The target was a phosphodiester glycosidase family protein.

Target sequence: MTDIFDCARAQIYHNSGKLSPAQIKVKTGCTHIINGYLFNGKFQPVGWTVIDGKVISRDAYQDWGISIGTDGLPKMLTDRGGSFLSGVPLLKAGAKLHRDLTPDVARSAARTAVGWMPNGKICLWCDKTSLTREQLQNKLLGLGVEDAIMLDGGGSTQGIFPKGKVKSSRKVPTLLLFWERKAETANPSPAPTKPEDPALAWGKAKGLLTDSNLEKPVTRAELVRVLYKLKGE

Starting binder sequence: MTIEEKLKEMFEDLVSEFMGVPVEKIEVDVFYDEYDGQYDVEVETPQGMLFVTIPAKQADKVYERYLEYKASR

Structure prediction before any mutation:
């Protein structure tokens, strides 16, 4: 799945709460979300990672990555003291870049990447199709991408765009969020739904709670509560 | 059927019944979280998203209780 859009804002999200992309999208109101970069077996990001000025992960060998400055726009730069996410540089100024990769990263796998178009639009690549790094570089060049960073891939490849989803059961410790610029009007984002009582929220949406007294059981609410208790017991 | 398929069927049926929404308007995704030993269920409806977590060791019992409910309605 690929999308090219006018980006108004981006954010590197530190997923310490182990939320899914759908939960994060509801919470933040972003239009696009993709997985971030690599992490270790302790759910800790690897590579140089800075979020809102806080260093989340250190690396002695810093390279081009995704830098987000005070204007909120993502750029392919080295860290500038705002937010920064490491990746594998793929393209710069329309030219393929070479980086030595471990065999596990170099082989064909599902890929997630961020690209910059010559017109300033962002191109997101998030697809289960197995590609080598060079095959991905060729695909992005064919789309007219000028600069590009590859992120974590394989089982980590996941995202939600306006046009569809790329699903994974794997929780990831960093994600990238994007807000698409609206051309003529700014509509307020819908209020996020609370994740903290799905049975009650569902019951309200169904109209099973017809008064303000949430302590009164009803037949359908009783069933929802029984199912909820069974998952908890 | 797998536990994921059972839980997907269960949430499609129950959400459709209780919200009065056709099943084709409901998208249920079930994810197994090996680290926490649970199924994370995400239900997309025209009225919004629902998020439910089911401990993996209880999933069969939850589905059995659903079958009892289904048989009785």

Every structure and binding effect described here is a computational prediction, not a measurement.

In the F18H/Y66F candidate, the predicted interaction with the target was essentially preserved. On the binder's first helix, F18 had rested against target L223, whereas histidine met V226 as the binder repositioned. F66, on the second helix, only grazed target L230. Neither swap was kept.

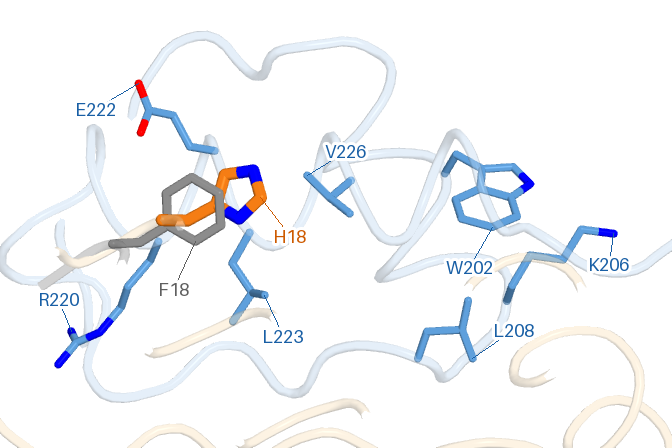
F18H near target L223 and V226, with the old side chain gray, the new one orange and target residues blue. Throughout, dashed lines are the polar contacts of just the one model drawn; the description keeps to bonds found in a majority of the models.

Put simply, F18E/G20W was predicted to stick about as tightly as the parent. The binder again moved, and glutamate, a poor partner for leucine, gave up the contact with target L223. The loop tryptophan found no lasting partner. The contacts did not explain why this cost so little, and the parent stayed.

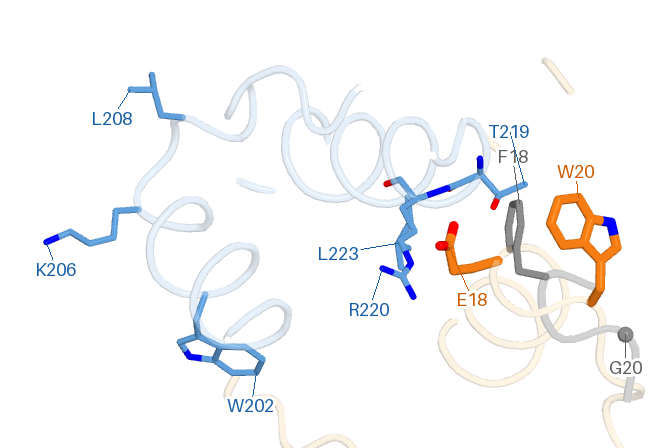
F18E/G20W near target T219, R220 and L223.

What F18H/I26M/Q58K did to predicted binding was improve it. H18 retained target L223, loop residue M26 had no stable contact, and K58 brushed target K231 as glutamine had. The binder settled differently, bringing its M19 against L223, its Y69 against V226 and its D36 into a salt bridge with target K18. This broader fit may explain the gain, though no single swap could be credited. The candidate became the parent.

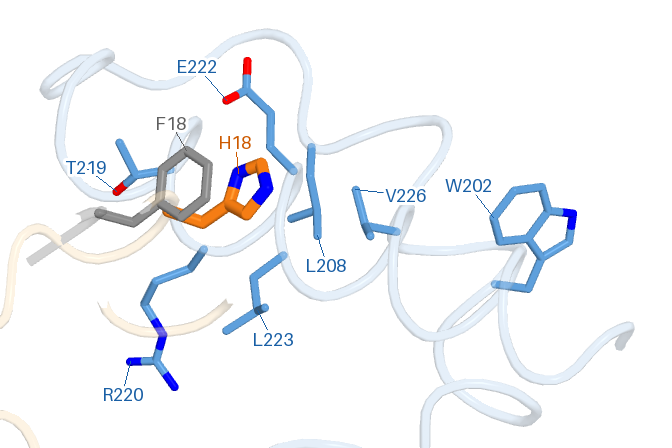
F18H near target E222, L223 and V226.

For F11M/D33N/E64Q/Y66F, the computed verdict was favorable. Flexible, nonpolar M11 preserved the first helix's contact with target L227. On the first strand, N33 traded a salt bridge with target K171 for a glancing touch, while Q64 had no regular partner and F66 skimmed L230. Binder D36 lost its salt bridge, but loop residue Y35 now lay against target K18, F43 and K171. An aromatic ring suits both phenylalanine and the carbon stretches of lysines, which plausibly outweighed the lost charge pairs. All four swaps were carried forward.

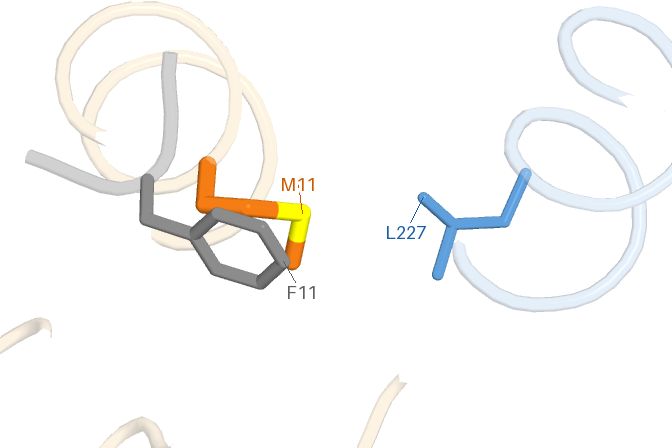
F11M beside target L227.

Honestly, G37D/D60E looked like an improvement in the prediction. Neither position, on the second strand and second helix respectively, held a persistent target contact before or after. Binder F51 additionally reached target T210, so the benefit may have been indirect. This became the new parent.

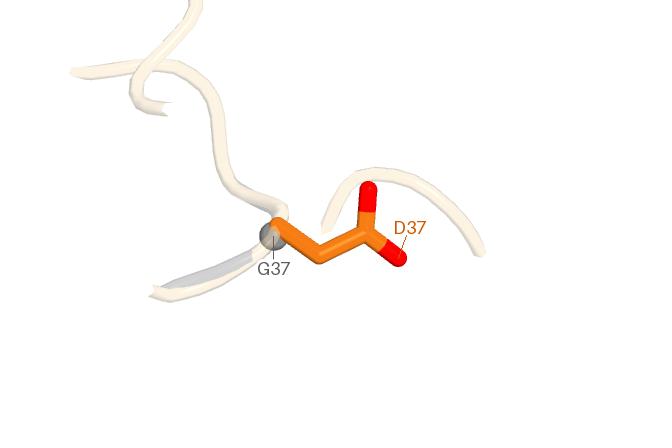
G37D, with no target residue near enough to draw.

In M10F/F31A/Y32P/M49Q, the predicted interaction was greatly weakened, and no reliable bound arrangement emerged. Binder F31 had covered target K167, S168 and S169, and M49 had met V26, while M10 and Y32 made only marginal contacts. Alanine removes the ring, glutamine makes a nonpolar contact polar, and proline disrupts strand hydrogen bonding. Any of these could have contributed, and the parent was retained.

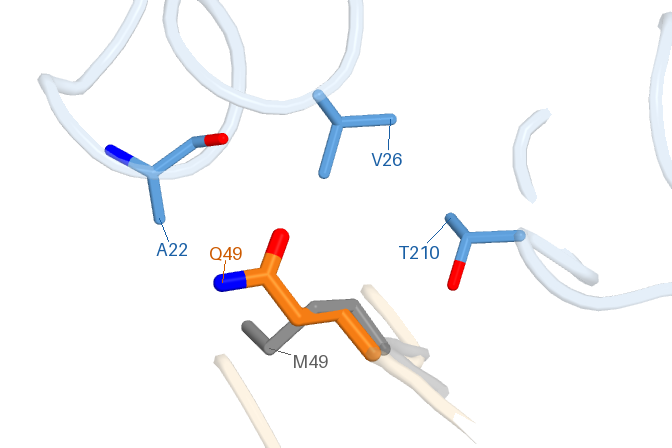
M49Q laid onto the parent's pose, near target A22, V26 and T210.

E27Q/Y32F/E44Q/V52M was expected to stick far less tightly, and was dropped. The model could not place it with confidence. Binder strand residue E27 had formed salt bridges with target K165 and K167, and E44 with K165. Neutralizing both probably removed much of the attraction to these lysines, although the swaps at Y32 and V52, which had only skimmed the target, may also have mattered.

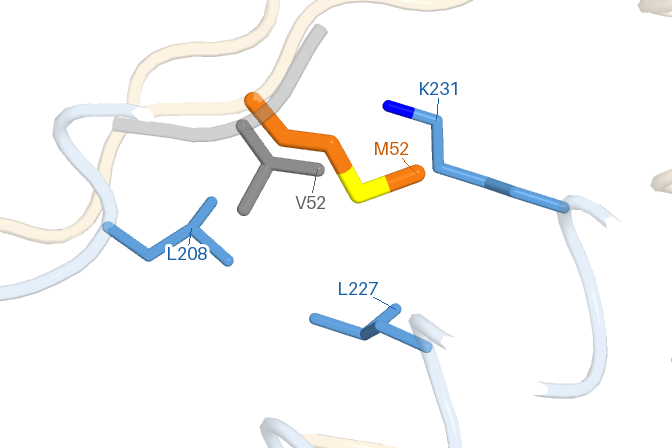
V52M near target L208, L227 and K231.

Relative to the parent, M11L/D29Q/Y35V/K58Y sharply reduced predicted binding, leaving no trustworthy complex. Glutamine could not reproduce binder D29's salt bridge with target K167, and valine offered much less surface than Y35 to target K18, F43 and K171. These seemed likelier causes than the swaps facing L227 and K231, but none was isolated or kept.

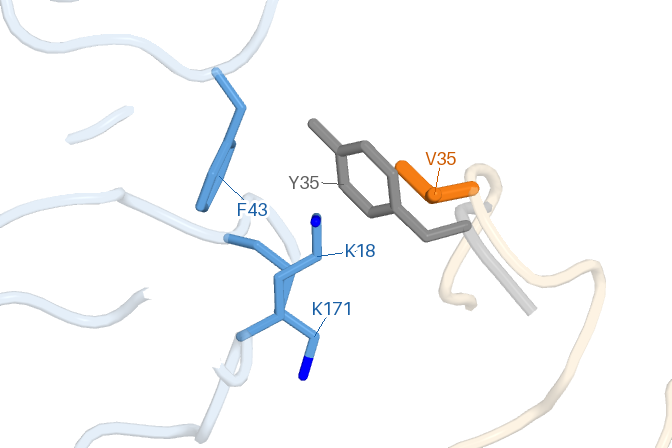
Y35V laid onto the parent's pose, near target K18, F43 and K171.

The computed call on D29Y/Y32I/Y35W/E42V was strongly unfavorable. Its placement was also uncertain. The swaps removed the acid facing target K167, enlarged the ring beside F43, and put valine where binder E42 had hydrogen-bonded to target S20. Losing two polar partners may have hurt, but blame could not be assigned. The parent stood.

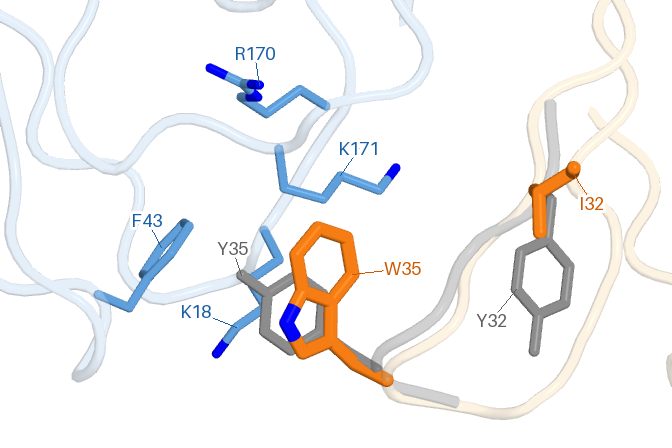
Y35W and Y32I laid onto the parent's pose, near target K18, F43, R170 and K171.

E24S/N33D looked like a large step backward in the model. Loop position 24 had no sustained contact either way. In the parent N33 had come to rest against target K171, and aspartate restored the salt bridge there, while binder F51 gained a backbone hydrogen bond with target T210. These contacts did not explain the decline, a reminder that an extra salt bridge guarantees nothing. The pair was discarded.

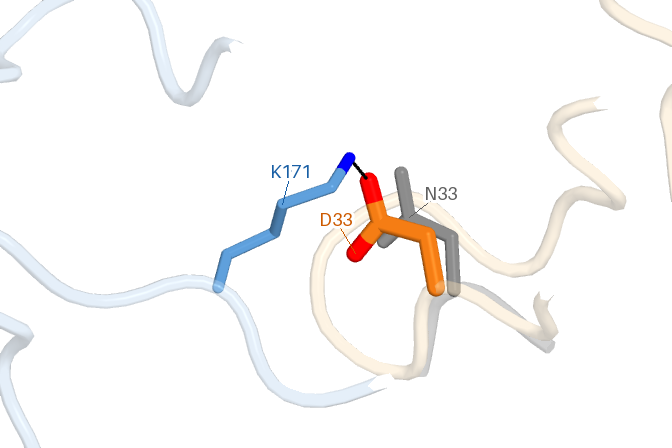
N33D beside target K171.

With Y35F/F51W, the modelled interaction was much weaker. Lacking the hydroxyl, F35 kept target K18 and F43 but lost K171. On the third strand, W51 kept target Q23 and V26 but lost A22 and T210, perhaps because the larger ring fitted poorly. Binder F31 also left K167. New contacts from binder D36, E42 and M49 apparently did not compensate, so the parent remained.

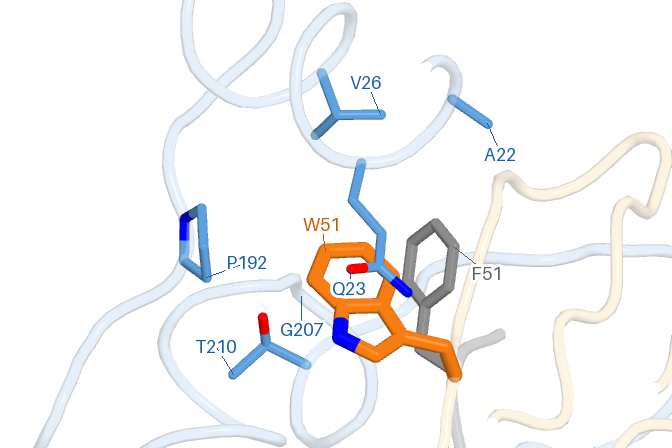
F51W near target A22, Q23, V26 and T210.

E27Q/Y32N/V62Q/Y69W was predicted to hold on far less tightly, with no dependable binding geometry. It removed the charge facing target K165 and K167, made the second helix polar where V62 had met target L230 and K231, and enlarged the ring against V226. Binder Y32 had now been changed in four candidates that lost a clear placement, so it might support the fold despite its faint target contact. Nothing was carried forward.

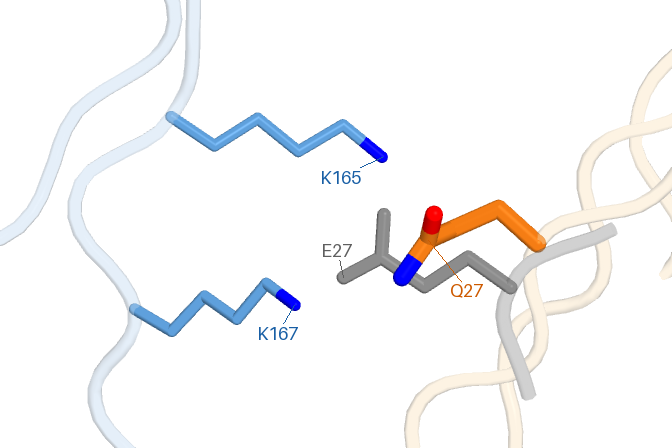
E27Q beside target K165 and K167.

What M19V/Y35K did to computed binding was reduce it severely. Shorter V19 lost target L223 and merely brushed L214 and T219. K35 replaced the ring's contacts with a positive charge near target K18, a likely repulsion. Binder K58 gained a salt bridge with target E233, but F51 lost T210. The parent was unchanged.

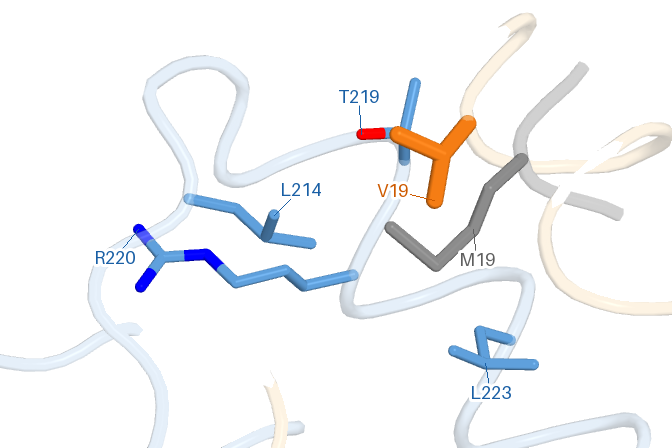
M19V near target L214, T219, R220 and L223.

For M19L/M49E, the prediction was strongly unfavorable. Leucine still met target L223 and added T219 and R220. E49, on the third strand, abandoned target V26 and made a backbone hydrogen bond with D211, but brought two negative charges together there. Binder E27 also lost its bridge to K165. The glutamate seemed the likelier culprit, though leucine was not tested alone, and neither was kept.

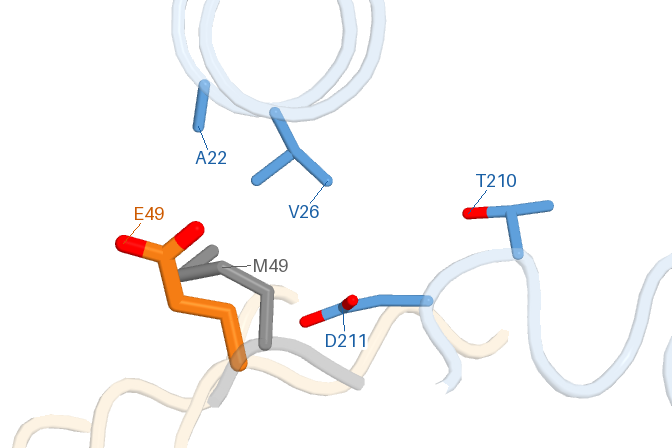
M49E near target A22, V26, T210 and D211.

M19K/D40N/V62D looked like a major step backward in the prediction. Charged K19 and D62 lost the contacts their nonpolar predecessors had made with target L223 and with L230 and K231, respectively. N40 gave up the salt bridge to target K171. The binder moved, and its H18, F51 and Y69 lost L223, T210 and V226, suggesting that the target's nonpolar helix surface accommodated charge poorly at these positions. The parent stayed.

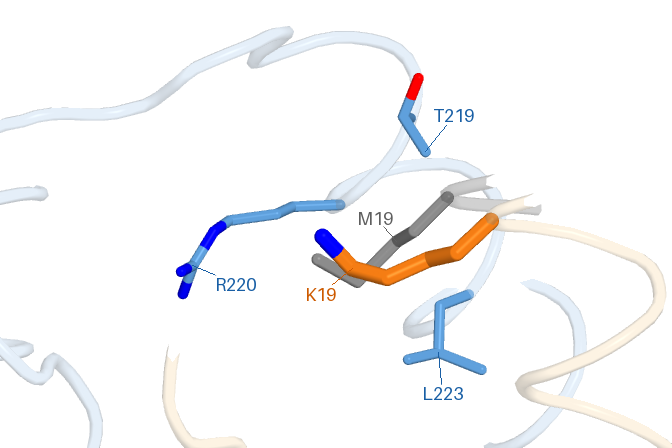
M19K near target T219, R220 and L223.

The best design therefore carried F11M/F18H/I26M/D33N/G37D/Q58K/D60E/E64Q/Y66F. It was predicted to bind far better than the start, with a confidently modelled interface.

Final binder sequence: MTIEEKLKEMMEDLVSEHMGVPVEKMEVDVFYNEYDDQYDVEVETPQGMLFVTIPAKKAEKVYQRFLEYKASR

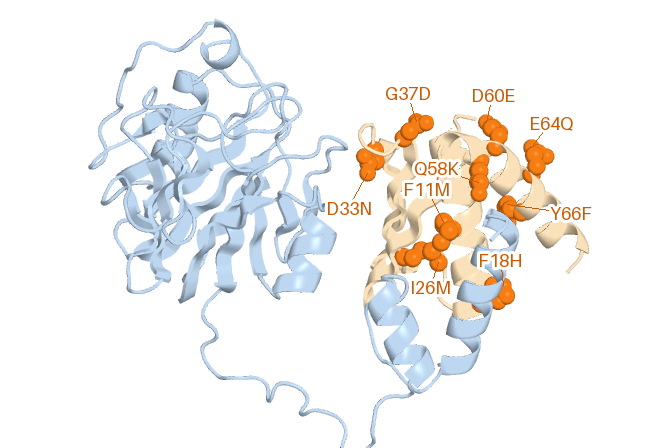
The final complex, with the target pale blue, the binder pale orange and side chains that differ from the start as orange spheres.

The predictions favored a binder that matched two kinds of surface, although grouped swaps left each position's role an inference. The target's L223, V226, L227 and L230 favored nonpolar or aromatic partners, supplied by binder M19, Y69, M11 and V62, with H18 and R65 alongside. Binder M49 and F51 similarly covered the patch around target V26. The target's K165, K167 and K171 favored acids at binder positions 27, 29, 40 and 44, with the F31 ring along K167 to S169 and E42 hydrogen-bonding to S20. Tyrosine at binder position 35 spanned target K18, F43 and K171, and the best design had neutral N33 nearby.

The predictions argued against neutralizing those acids, replacing Y32 or Y35, enlarging F51, or putting charge at binder positions 19, 49 and 62, and particularly against placing like charges beside target K18 or D211.